Target, a polymerase nucleotidyl transferase domain-containing protein from Nitrospirota: MATVKQADLAALEIGKKFAERIHALFPDAKVLLYGSAARGEMEEFSDIDIYVEVPDAYDIETIRTQINDIAWGVGFDNDRVIQAVVYRKSDVWDTPRRSSPFIRAVHNEGVVL

Starting binder, a 68-residue minibinder: NEKRELLEFRADERREKSKNVNYLLRKFKKEIKSGGKSDKIDLQRIKLRSQAYLIVKERIILDELLEQ

Structure prediction before any mutation:
């Protein structure tokens, strides 16, 4: 089934700039746009919701800080707050979290960046 | 139950705080384009960054509590 093309184009452009910065540091990270931006339902002051999943080798607390700093910088430069949540791959897929409503929604509606 | 209702209320508050930070960011950027002061610009940027960080931290905590 093809995903309905509803993503906000401006949010996609901003999200791709963020993902480019992320992949420059973490080339094997999964970066997904989700939430209202992915569904084409953004309001004037909605933030851009992004999910970042990294391989287990990374120190999650250190990279979470780095990723949130990048999200702030890109968001500030593009006039829209980016909210990035960061998970380690095994903390999602090797635990009950893989069945959580949040993880399911992100992967069902998410747009790969 | 009352605990879940409280958590959902806090999640709604967090979302409204995030919308307010977006509003302030854009208002602040418009002021820069209108010739705003350099020192005030630096202070406002620091305050907005701090607000955004606190909102992300709160989101992580609330999301974890609501998923249990």
């Amino acid at each position: 089934m093809a995903t309905v093309k509803q993503a906000d184009l401006a949010a996609l452009e901003i999200g791709k700039k963020f993902a480019e910065r992320i992949h420059a540091l973490f080339p094997d990270a999964k970066v997904l746009l989700y939430g209202s931006a992915a569904r084409g339902e953004m309001e004037e002051f909605s933030d851009i919701d992004i999910y970042v999943e990294v391989p287990d080798a990374y120190d999650i607390e250190t990279i979470r800080t780095q990723i949130n700093d990048i999200a702030w910088g890109v968001g500030f430069d593009n006039d829209r707050v980016i909210q990035a949540v960061v998970y380690r791959k095994s903390d999602v897929w090797d635990t009950p979290r893989r069945s959580s409503p949040f993880i399911r929604a992100v992967h069902n509606e998410g747009v790969v960046l | 139950n009352e605990k879940r209702e409280l958590l959902e209320f806090r999640a709604d508050e967090r979302r409204e705080k995030s919308k307010n930070v977006n509003y302030l960011l854009r208002k602040f950027k418009k002021e820069i384009k209108s010739g705003g002061k350099s020192d005030k610009i630096d202070l406002q940027r620091i305050k907005l960054r701090s607000q955004a960080y606190l909102i992300v931290k709160e989101r992580i905590i609330l999301d974890e509590l609501l998923e249990q």

What does the binder face? The target site combines acidic residues (E43, E44, D47, D49, D69, D77, D79) with aromatic ones (F45, W72, F76, F102), plus the basic residues R80 and R97. V81, Q83 and V85 lie on strands, and S100 sits in a loop near F102.

How does the starting design meet it? It uses two helices. On helix 1, S18, K19, N22, R26 and K29 make polar contacts, while L25 and F28 lie against F76. On helix 2, L48, R49 and A52 cover W72, V56 touches Q83, R59 reaches Y34 and D49, and E64 pairs with R97.

How firm is all this? Every structure and binding effect described here is computed, and none has been measured in a laboratory.

## Variant 1: I55L and R59Y

What happens when I55 becomes leucine and R59 becomes tyrosine, both on helix 2 of the starting design?

Prediction: the variant is expected to be a weaker binder, so the starting design stays the best. R59 begins with an H-bond to the target's Y34 and a salt bridge with D49, while I55 only grazes Q83. With both mutations, the model no longer places the binder reliably. A likely reason is that tyrosine has no positive charge to offer D49, though the two changes are not separated.

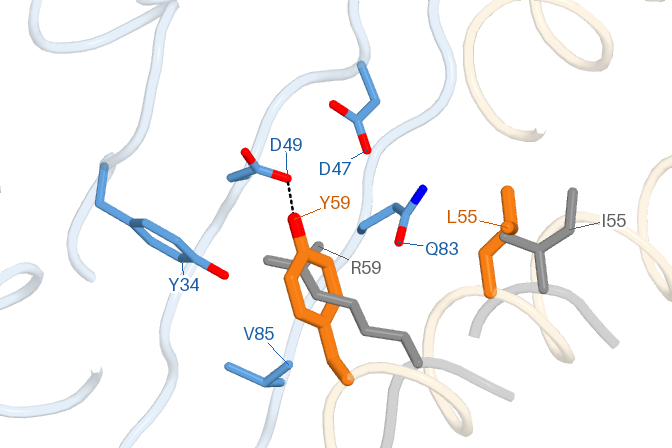
Close-up of R59Y and I55L, old side chains gray and new ones orange, with target residues Y34, D47, D49, Q83 and V85 in blue. In every panel, a dashed line is a polar contact in that particular model; the description keeps to bonds found in a majority of the models.

## Variant 2: S18A and L48Q

What do S18A on helix 1 and L48Q on helix 2 do to the best design so far?

Prediction: affinity decreases, and neither mutation is kept. S18 has an H-bond to the target's D47, and L48 rests on W72. The altered binder has no dependable modelled position, so its new contacts cannot be read. Alanine cannot replace serine's side-chain H-bond, and glutamine puts a polar group against an aromatic ring; either could contribute.

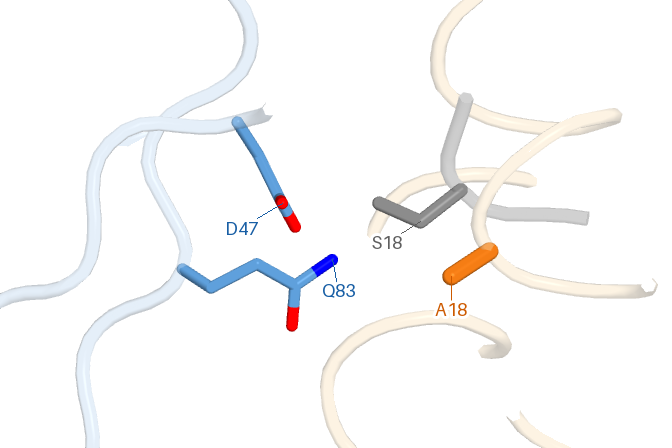
Close-up of S18A, laid onto the earlier design's pose, with target residues D47 and Q83.

## Variant 3: R59K

What if R59, the helix 2 residue facing Y34 and D49, becomes lysine instead?

Prediction: the variant is expected to be a stronger binder and becomes the best design so far. This mutation is alone, so the effect belongs to it. The contacts don't explain it well: R59 bonds to Y34 and D49, whereas K59 is modelled lying against V85. Lysine does keep the positive charge near D49, and in later models of the best design K59 contacts both Y34 and D49.

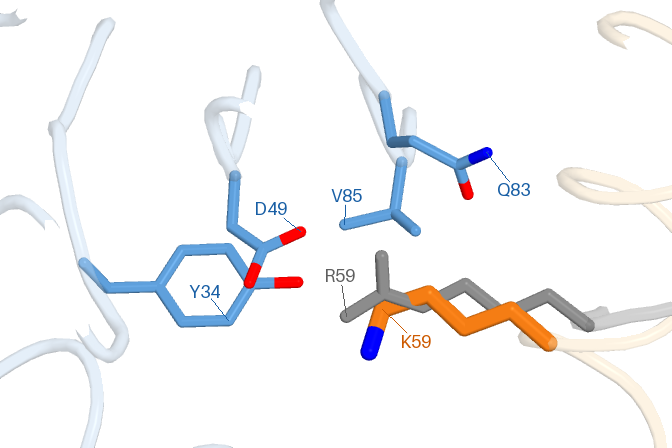
Close-up of R59K, with target residues Y34, D49, Q83 and V85.

## Variant 4: Y23L and E67V

How does the best design so far respond to Y23L on helix 1 and E67V near the end of helix 2?

Prediction: this is a weaker binder by the model's estimate, and it is set aside. L23 still covers the target's F45, as Y23 does. At the other site, E67 has an H-bond to S100, while V67 only touches that residue. Losing a polar partner for S100 may be part of the cost, even though the binder's D63 gains contact with F102. The pair does not reveal each mutation's share.

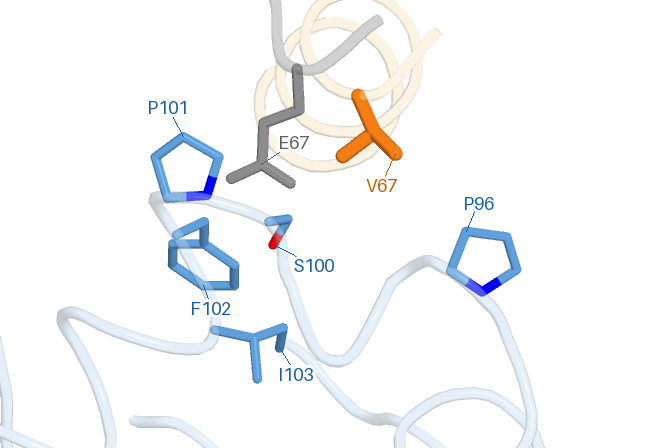
Close-up of E67V, with target residues P96, S100, P101, F102 and I103.

## Variant 5: R49K and E67D

What do two charge-preserving swaps on helix 2, R49K and E67D, achieve together?

Prediction: affinity increases, and both mutations are carried forward. K49 keeps the salt bridge with the target's D69 and the contact with W72. D67 keeps the H-bond to S100 with a shorter acidic side chain. Since the listed contacts are the same before and after, they don't account for the gain, nor do they show which mutation matters more.

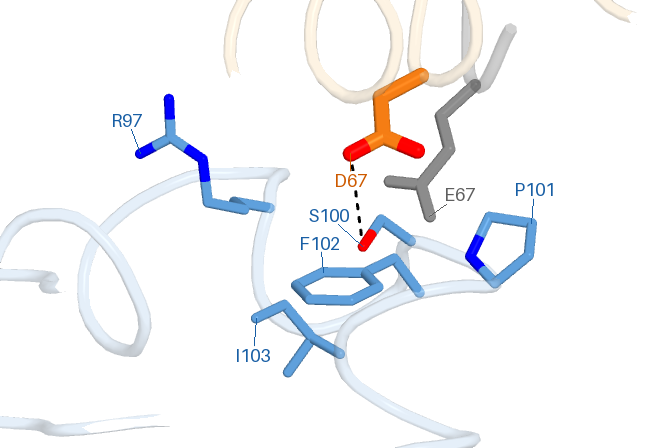
Close-up of E67D, with target residues R97, S100, P101, F102 and I103.

## Variant 6: N22L and V56L

What changes when N22 on helix 1 and V56 on helix 2 both become leucine?

Prediction: the variant is expected to be a stronger binder, and it becomes the best design so far. N22 has H-bonds to the backbone of the target's F45 and V81. L22 gives those up but covers F45, R80 and V81, while L56 still touches Q83. Elsewhere, the binder's R14 gains a salt bridge with D47, R26 gains one with E44, and L25 shifts from D79 and R80 towards W72. Added nonpolar contact beside F45 and V81 may help, but the mutations are not tested apart.

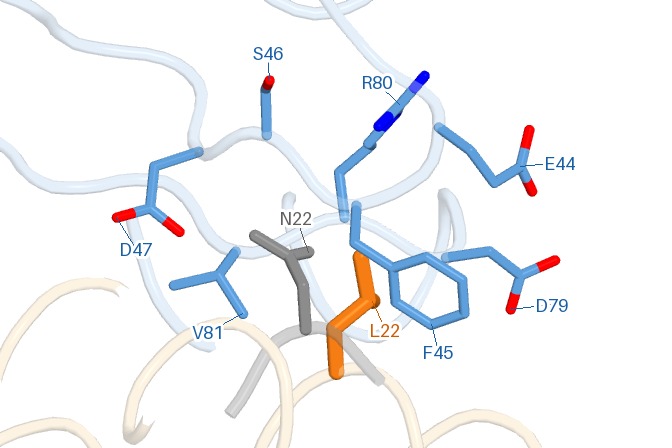
Close-up of N22L, with target residues E44, F45, S46, D47, D79, R80 and V81.

## Variant 7: R45N

Does it matter if R45, on helix 2 against the target's F76, becomes asparagine?

Prediction: affinity is essentially unchanged, so the best design so far keeps R45. The contact with F76 gives way to an H-bond between N45 and W72. One modest contact seems to stand in for another, which suggests that this position has little influence on the predicted strength.

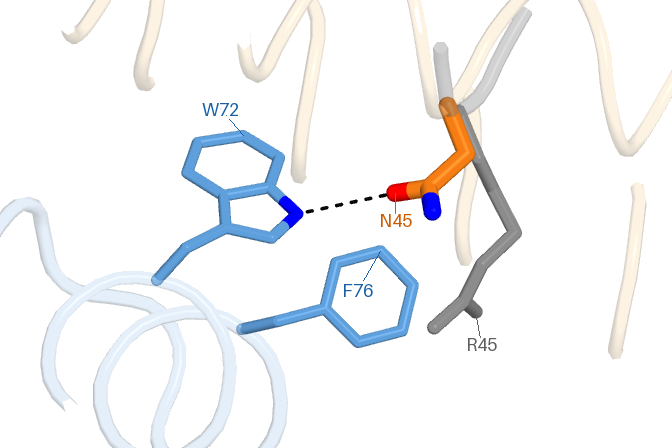
Close-up of R45N, with target residues W72 and F76.

## Variant 8: L22I and L25T

Can helix 1 take isoleucine at position 22 and threonine at position 25?

Prediction: the outcome is a weaker binder, and both leucines stay. I22 touches the same target residues as L22: F45, R80 and V81. L25 covers W72 and F76, but T25 reaches only F76. The smaller, more polar threonine probably gives W72 less cover. R26 also loses its H-bond to the backbone of D79, so the loss cannot be pinned on one mutation.

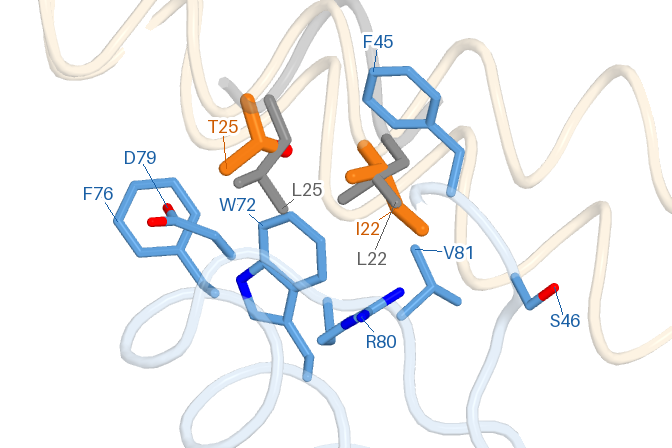
Close-up of L22I and L25T, with target residues F45, S46, W72, F76, D79, R80 and V81.

## Variant 9: R26A and K49Y

What follows from R26A on helix 1 combined with K49Y on helix 2?

Prediction: affinity decreases by a large margin, and the best design so far is unchanged. R26 has a salt bridge with the target's E44 and an H-bond to the backbone of D79, despite sitting close to the like-charged R80. K49 has a salt bridge with D69 and lies on W72. Together, the mutations remove two positive charges that face acidic residues, a plausible reason why the model loses a reliable binding position.

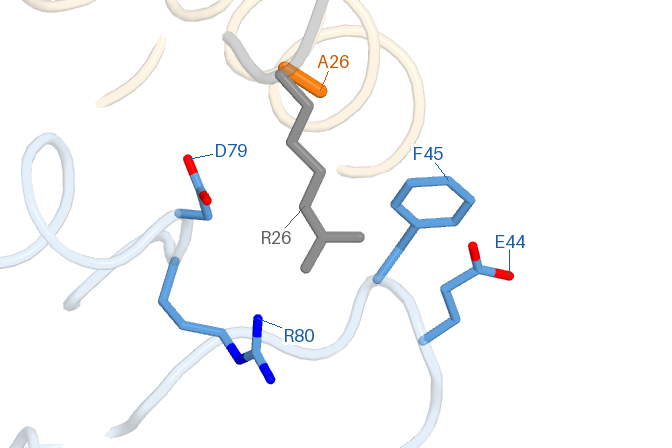
Close-up of R26A, with target residues E44, F45, D79 and R80.

## Variant 10: I55V and K59R

What if K59 returns to arginine in the improved design, alongside I55V?

Prediction: the variant is expected to be a weaker binder, and K59 stays. R59 keeps the H-bond to Y34 and the salt bridge with D49, and adds an H-bond to Q83. V55, like I55, only grazes Q83. The contacts would suggest no loss, so they don't explain this one. The direction does agree with the single mutation R59K, although I55V clouds the comparison.

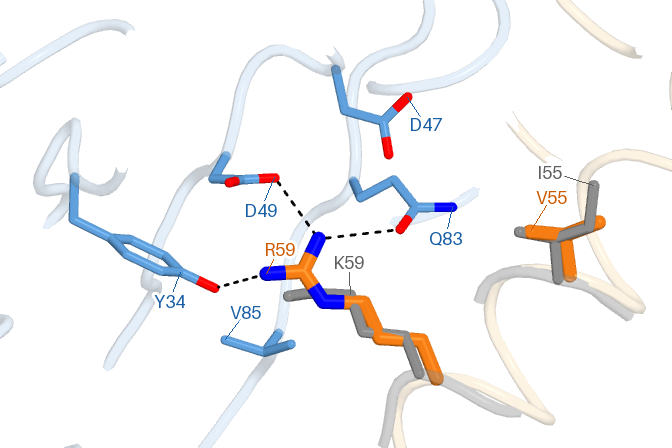
Close-up of K59R and I55V, with target residues Y34, D47, D49, Q83 and V85.

## Variant 11: R45F and K59S

How does the best design so far fare with R45F and K59S, both on helix 2?

Prediction: it becomes a much weaker binder, and neither mutation is kept. R45 lies on the target's F76, while K59 contacts Y34, D49 and Q83. No trustworthy position remains in the model. Serine is short and uncharged, so it cannot replace lysine's salt bridge with D49. That is a likely contributor, though R45F may add to the loss.

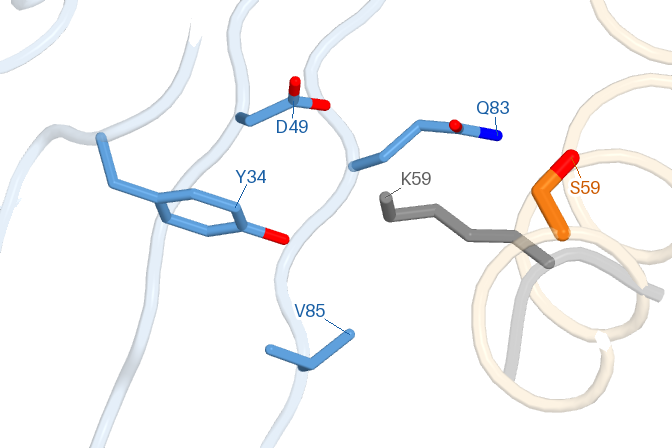
Close-up of K59S, laid onto the earlier design's pose, with target residues Y34, D49, Q83 and V85.

## Variant 12: I55L and K59Y

Does tyrosine at position 59 fare differently now that the rest of the interface has changed, again with I55L?

Prediction: affinity decreases sharply, and the best design so far stands. K59 starts with its H-bond to Y34, its salt bridge with D49 and its contact with Q83, and the altered binder has no settled modelled position. As in the first variant, the missing positive charge opposite D49 is a reasonable explanation, but I55L is present both times.

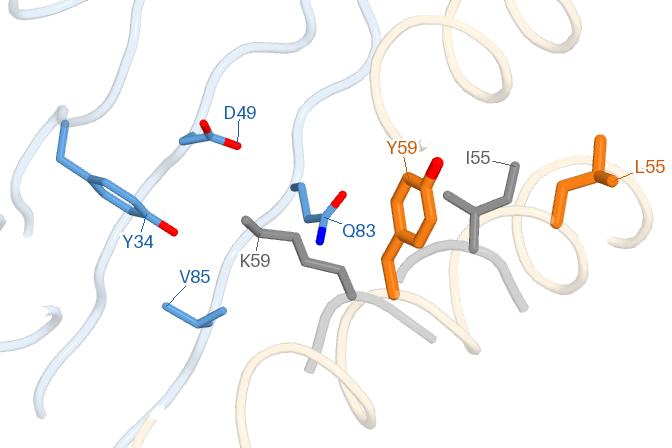
Close-up of K59Y and I55L, with target residues Y34, D49, Q83 and V85.

## Variant 13: D12Q and A52W

What do D12Q on helix 1 and A52W in the middle of helix 2 bring?

Prediction: the variant is expected to be a stronger binder, and both mutations join the best design so far. Position 12 has no steady contact with the target before or after. A52 touches only W72, whereas W52 spreads over N68, A71 and W72 and has an H-bond to the backbone of I82. The large aromatic side chain probably fills space that alanine leaves open, although Y53 loses an H-bond to the backbone of D69 and A52W is not tested alone.

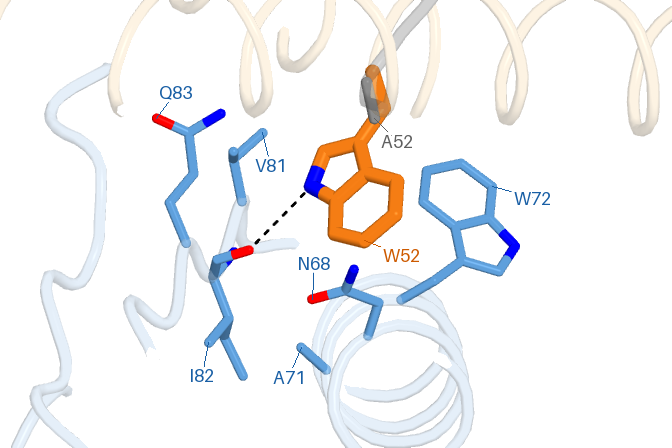
Close-up of A52W, with target residues N68, A71, W72, V81, I82 and Q83.

## Variant 14: S18L and L48V

What if S18 on helix 1 becomes leucine while L48 on helix 2 becomes valine?

Prediction: this is a far weaker binder in the model's view, and it is not carried forward. S18 has an H-bond to the target's D47. L18 touches D47, V81 and Q83 but cannot make that bond, and R14 loses its salt bridge with D47. V48 still meets W72, while W52 loses A71. Placing a nonpolar side chain beside acidic D47 may be costly, but L48V could also contribute.

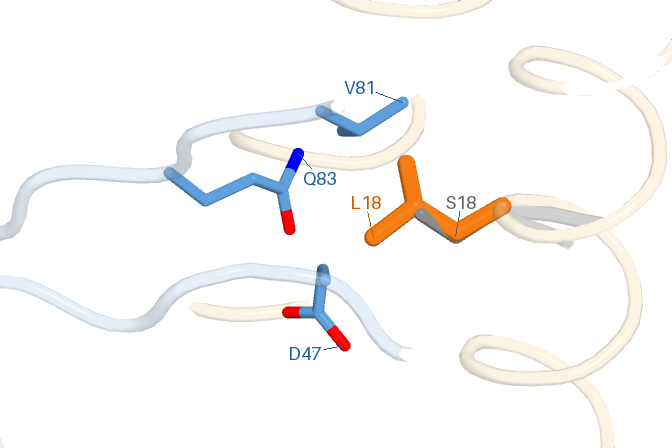
Close-up of S18L, with target residues D47, V81 and Q83.

## Variant 15: K29M and Y53L

How much depends on K29 of helix 1 and Y53 of helix 2, changed here to methionine and leucine?

Prediction: affinity drops heavily, so K29 and Y53 remain. K29 has a salt bridge with the target's D79, H-bonds to the backbone of F76 and D77, and contact with F76. M29 keeps only the contact with F76. Y53 lies on N68, which L53 hardly reaches. Losing the positive charge near D79 is the clearest change, though the pair leaves its share open.

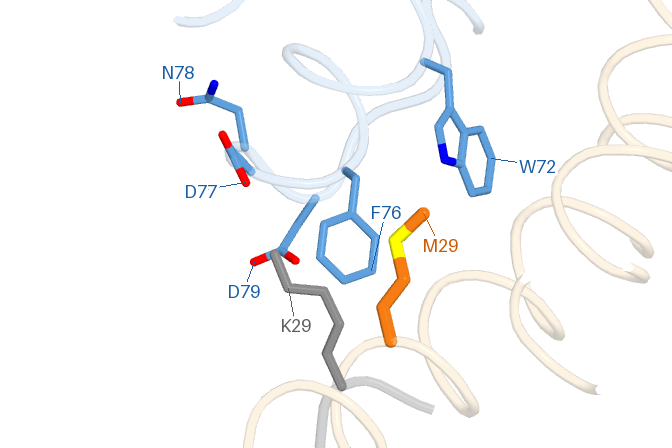
Close-up of K29M, with target residues W72, F76, D77, N78 and D79.

## Variant 16: S18L and K29R

What happens when S18L returns, this time with the charge-preserving K29R?

Prediction: the variant is expected to be a weaker binder, and the best design so far is kept. R29 retains the salt bridge with D79 and the H-bonds to the backbone of F76 and D77. L18 again lacks the H-bond to D47, and R14 again loses its salt bridge there; K19 also loses its salt bridge with E43. The weakened polar contacts around D47 and E43 may explain the loss, but K29R is not cleared by this pair.

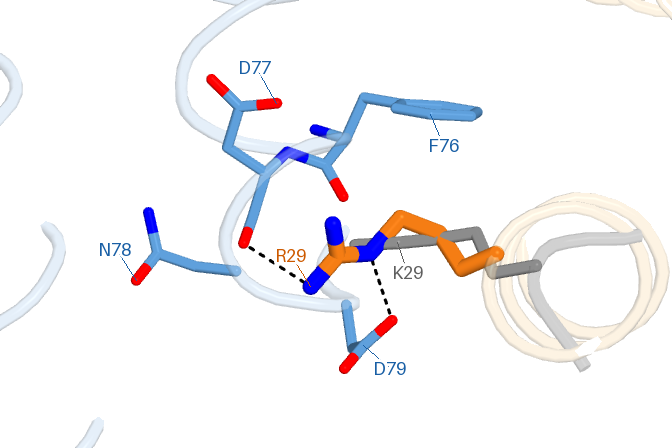
Close-up of K29R, with target residues F76, D77, N78 and D79.

## Variant 17: R45K

Does lysine do as well as arginine at position 45, opposite the target's F76?

Prediction: affinity stays about the same, and R45 is retained. K45 keeps both the positive charge and the contact with F76. With so little changed, a neutral result is unsurprising, and it agrees with R45N.

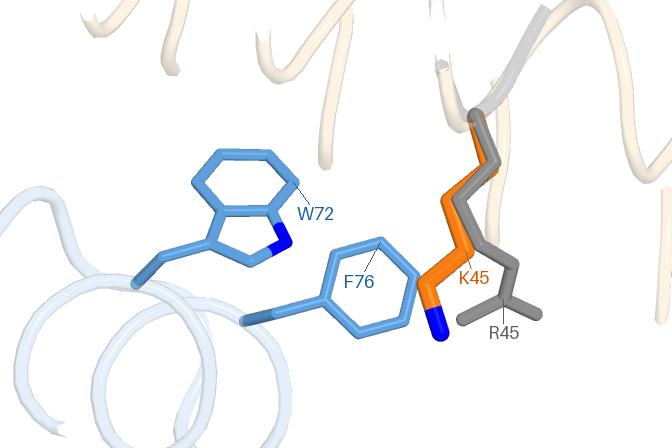
Close-up of R45K, with target residues W72 and F76.

## The best design

Which design comes out on top?

Prediction: the one carrying D12Q, N22L, R49K, A52W, V56L, R59K and E67D, which is expected to be a far stronger binder than the starting design.

Final binder: NEKRELLEFRAQERREKSKNVLYLLRKFKKEIKSGGKSDKIDLQRIKLKSQWYLILKEKIILDELLDQ

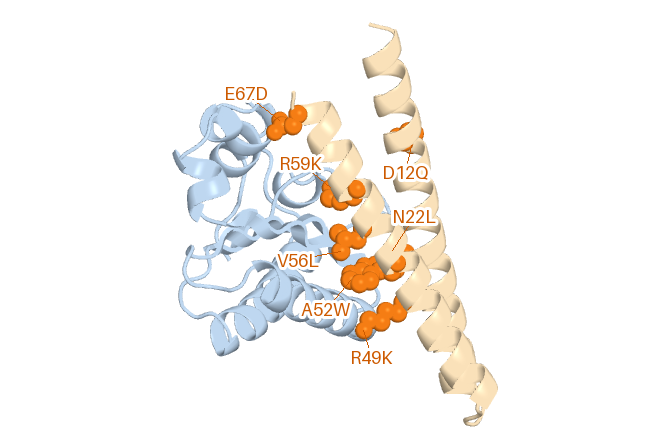
The whole final complex, target pale blue and binder pale orange, with the side chains that differ from the start as orange spheres.

## What this target wants from a binder

Which positions carry the interface, and what does each need?

The predictions favor positive side chains opposite the acidic residues. Position 59, near D49, has the clearest evidence: lysine alone improves on arginine, while tyrosine and serine appear only in losing pairs. Lysine at 49 faces D69, R26 faces E44, and K29 faces D79. Pairs that remove these charges are predicted to do much worse, though no single mutation isolates any of the three.

Nonpolar side chains suit the aromatic and strand surfaces. Leucine at 22 covers F45 and V81, L25 and L48 cover W72, and tryptophan at 52 covers W72 and its neighbors. Leucine at 22 and tryptophan at 52 each arrive in a winning pair, so their individual credit is unproven.

Small and polar suits position 18, where serine bonds to D47; alanine and leucine there appear only in weaker variants. An acidic side chain suits position 67, where aspartate bonds to S100, while valine belongs to a losing pair. Position 45 is forgiving: asparagine and lysine each leave the prediction unchanged.

What should be avoided? The predictions advise against removing positive charge opposite D49, D69, E44 or D79, placing leucine beside D47, and trimming the nonpolar cover over W72. They also counsel caution, because similar contacts can come with different predicted strengths, as position 59 shows.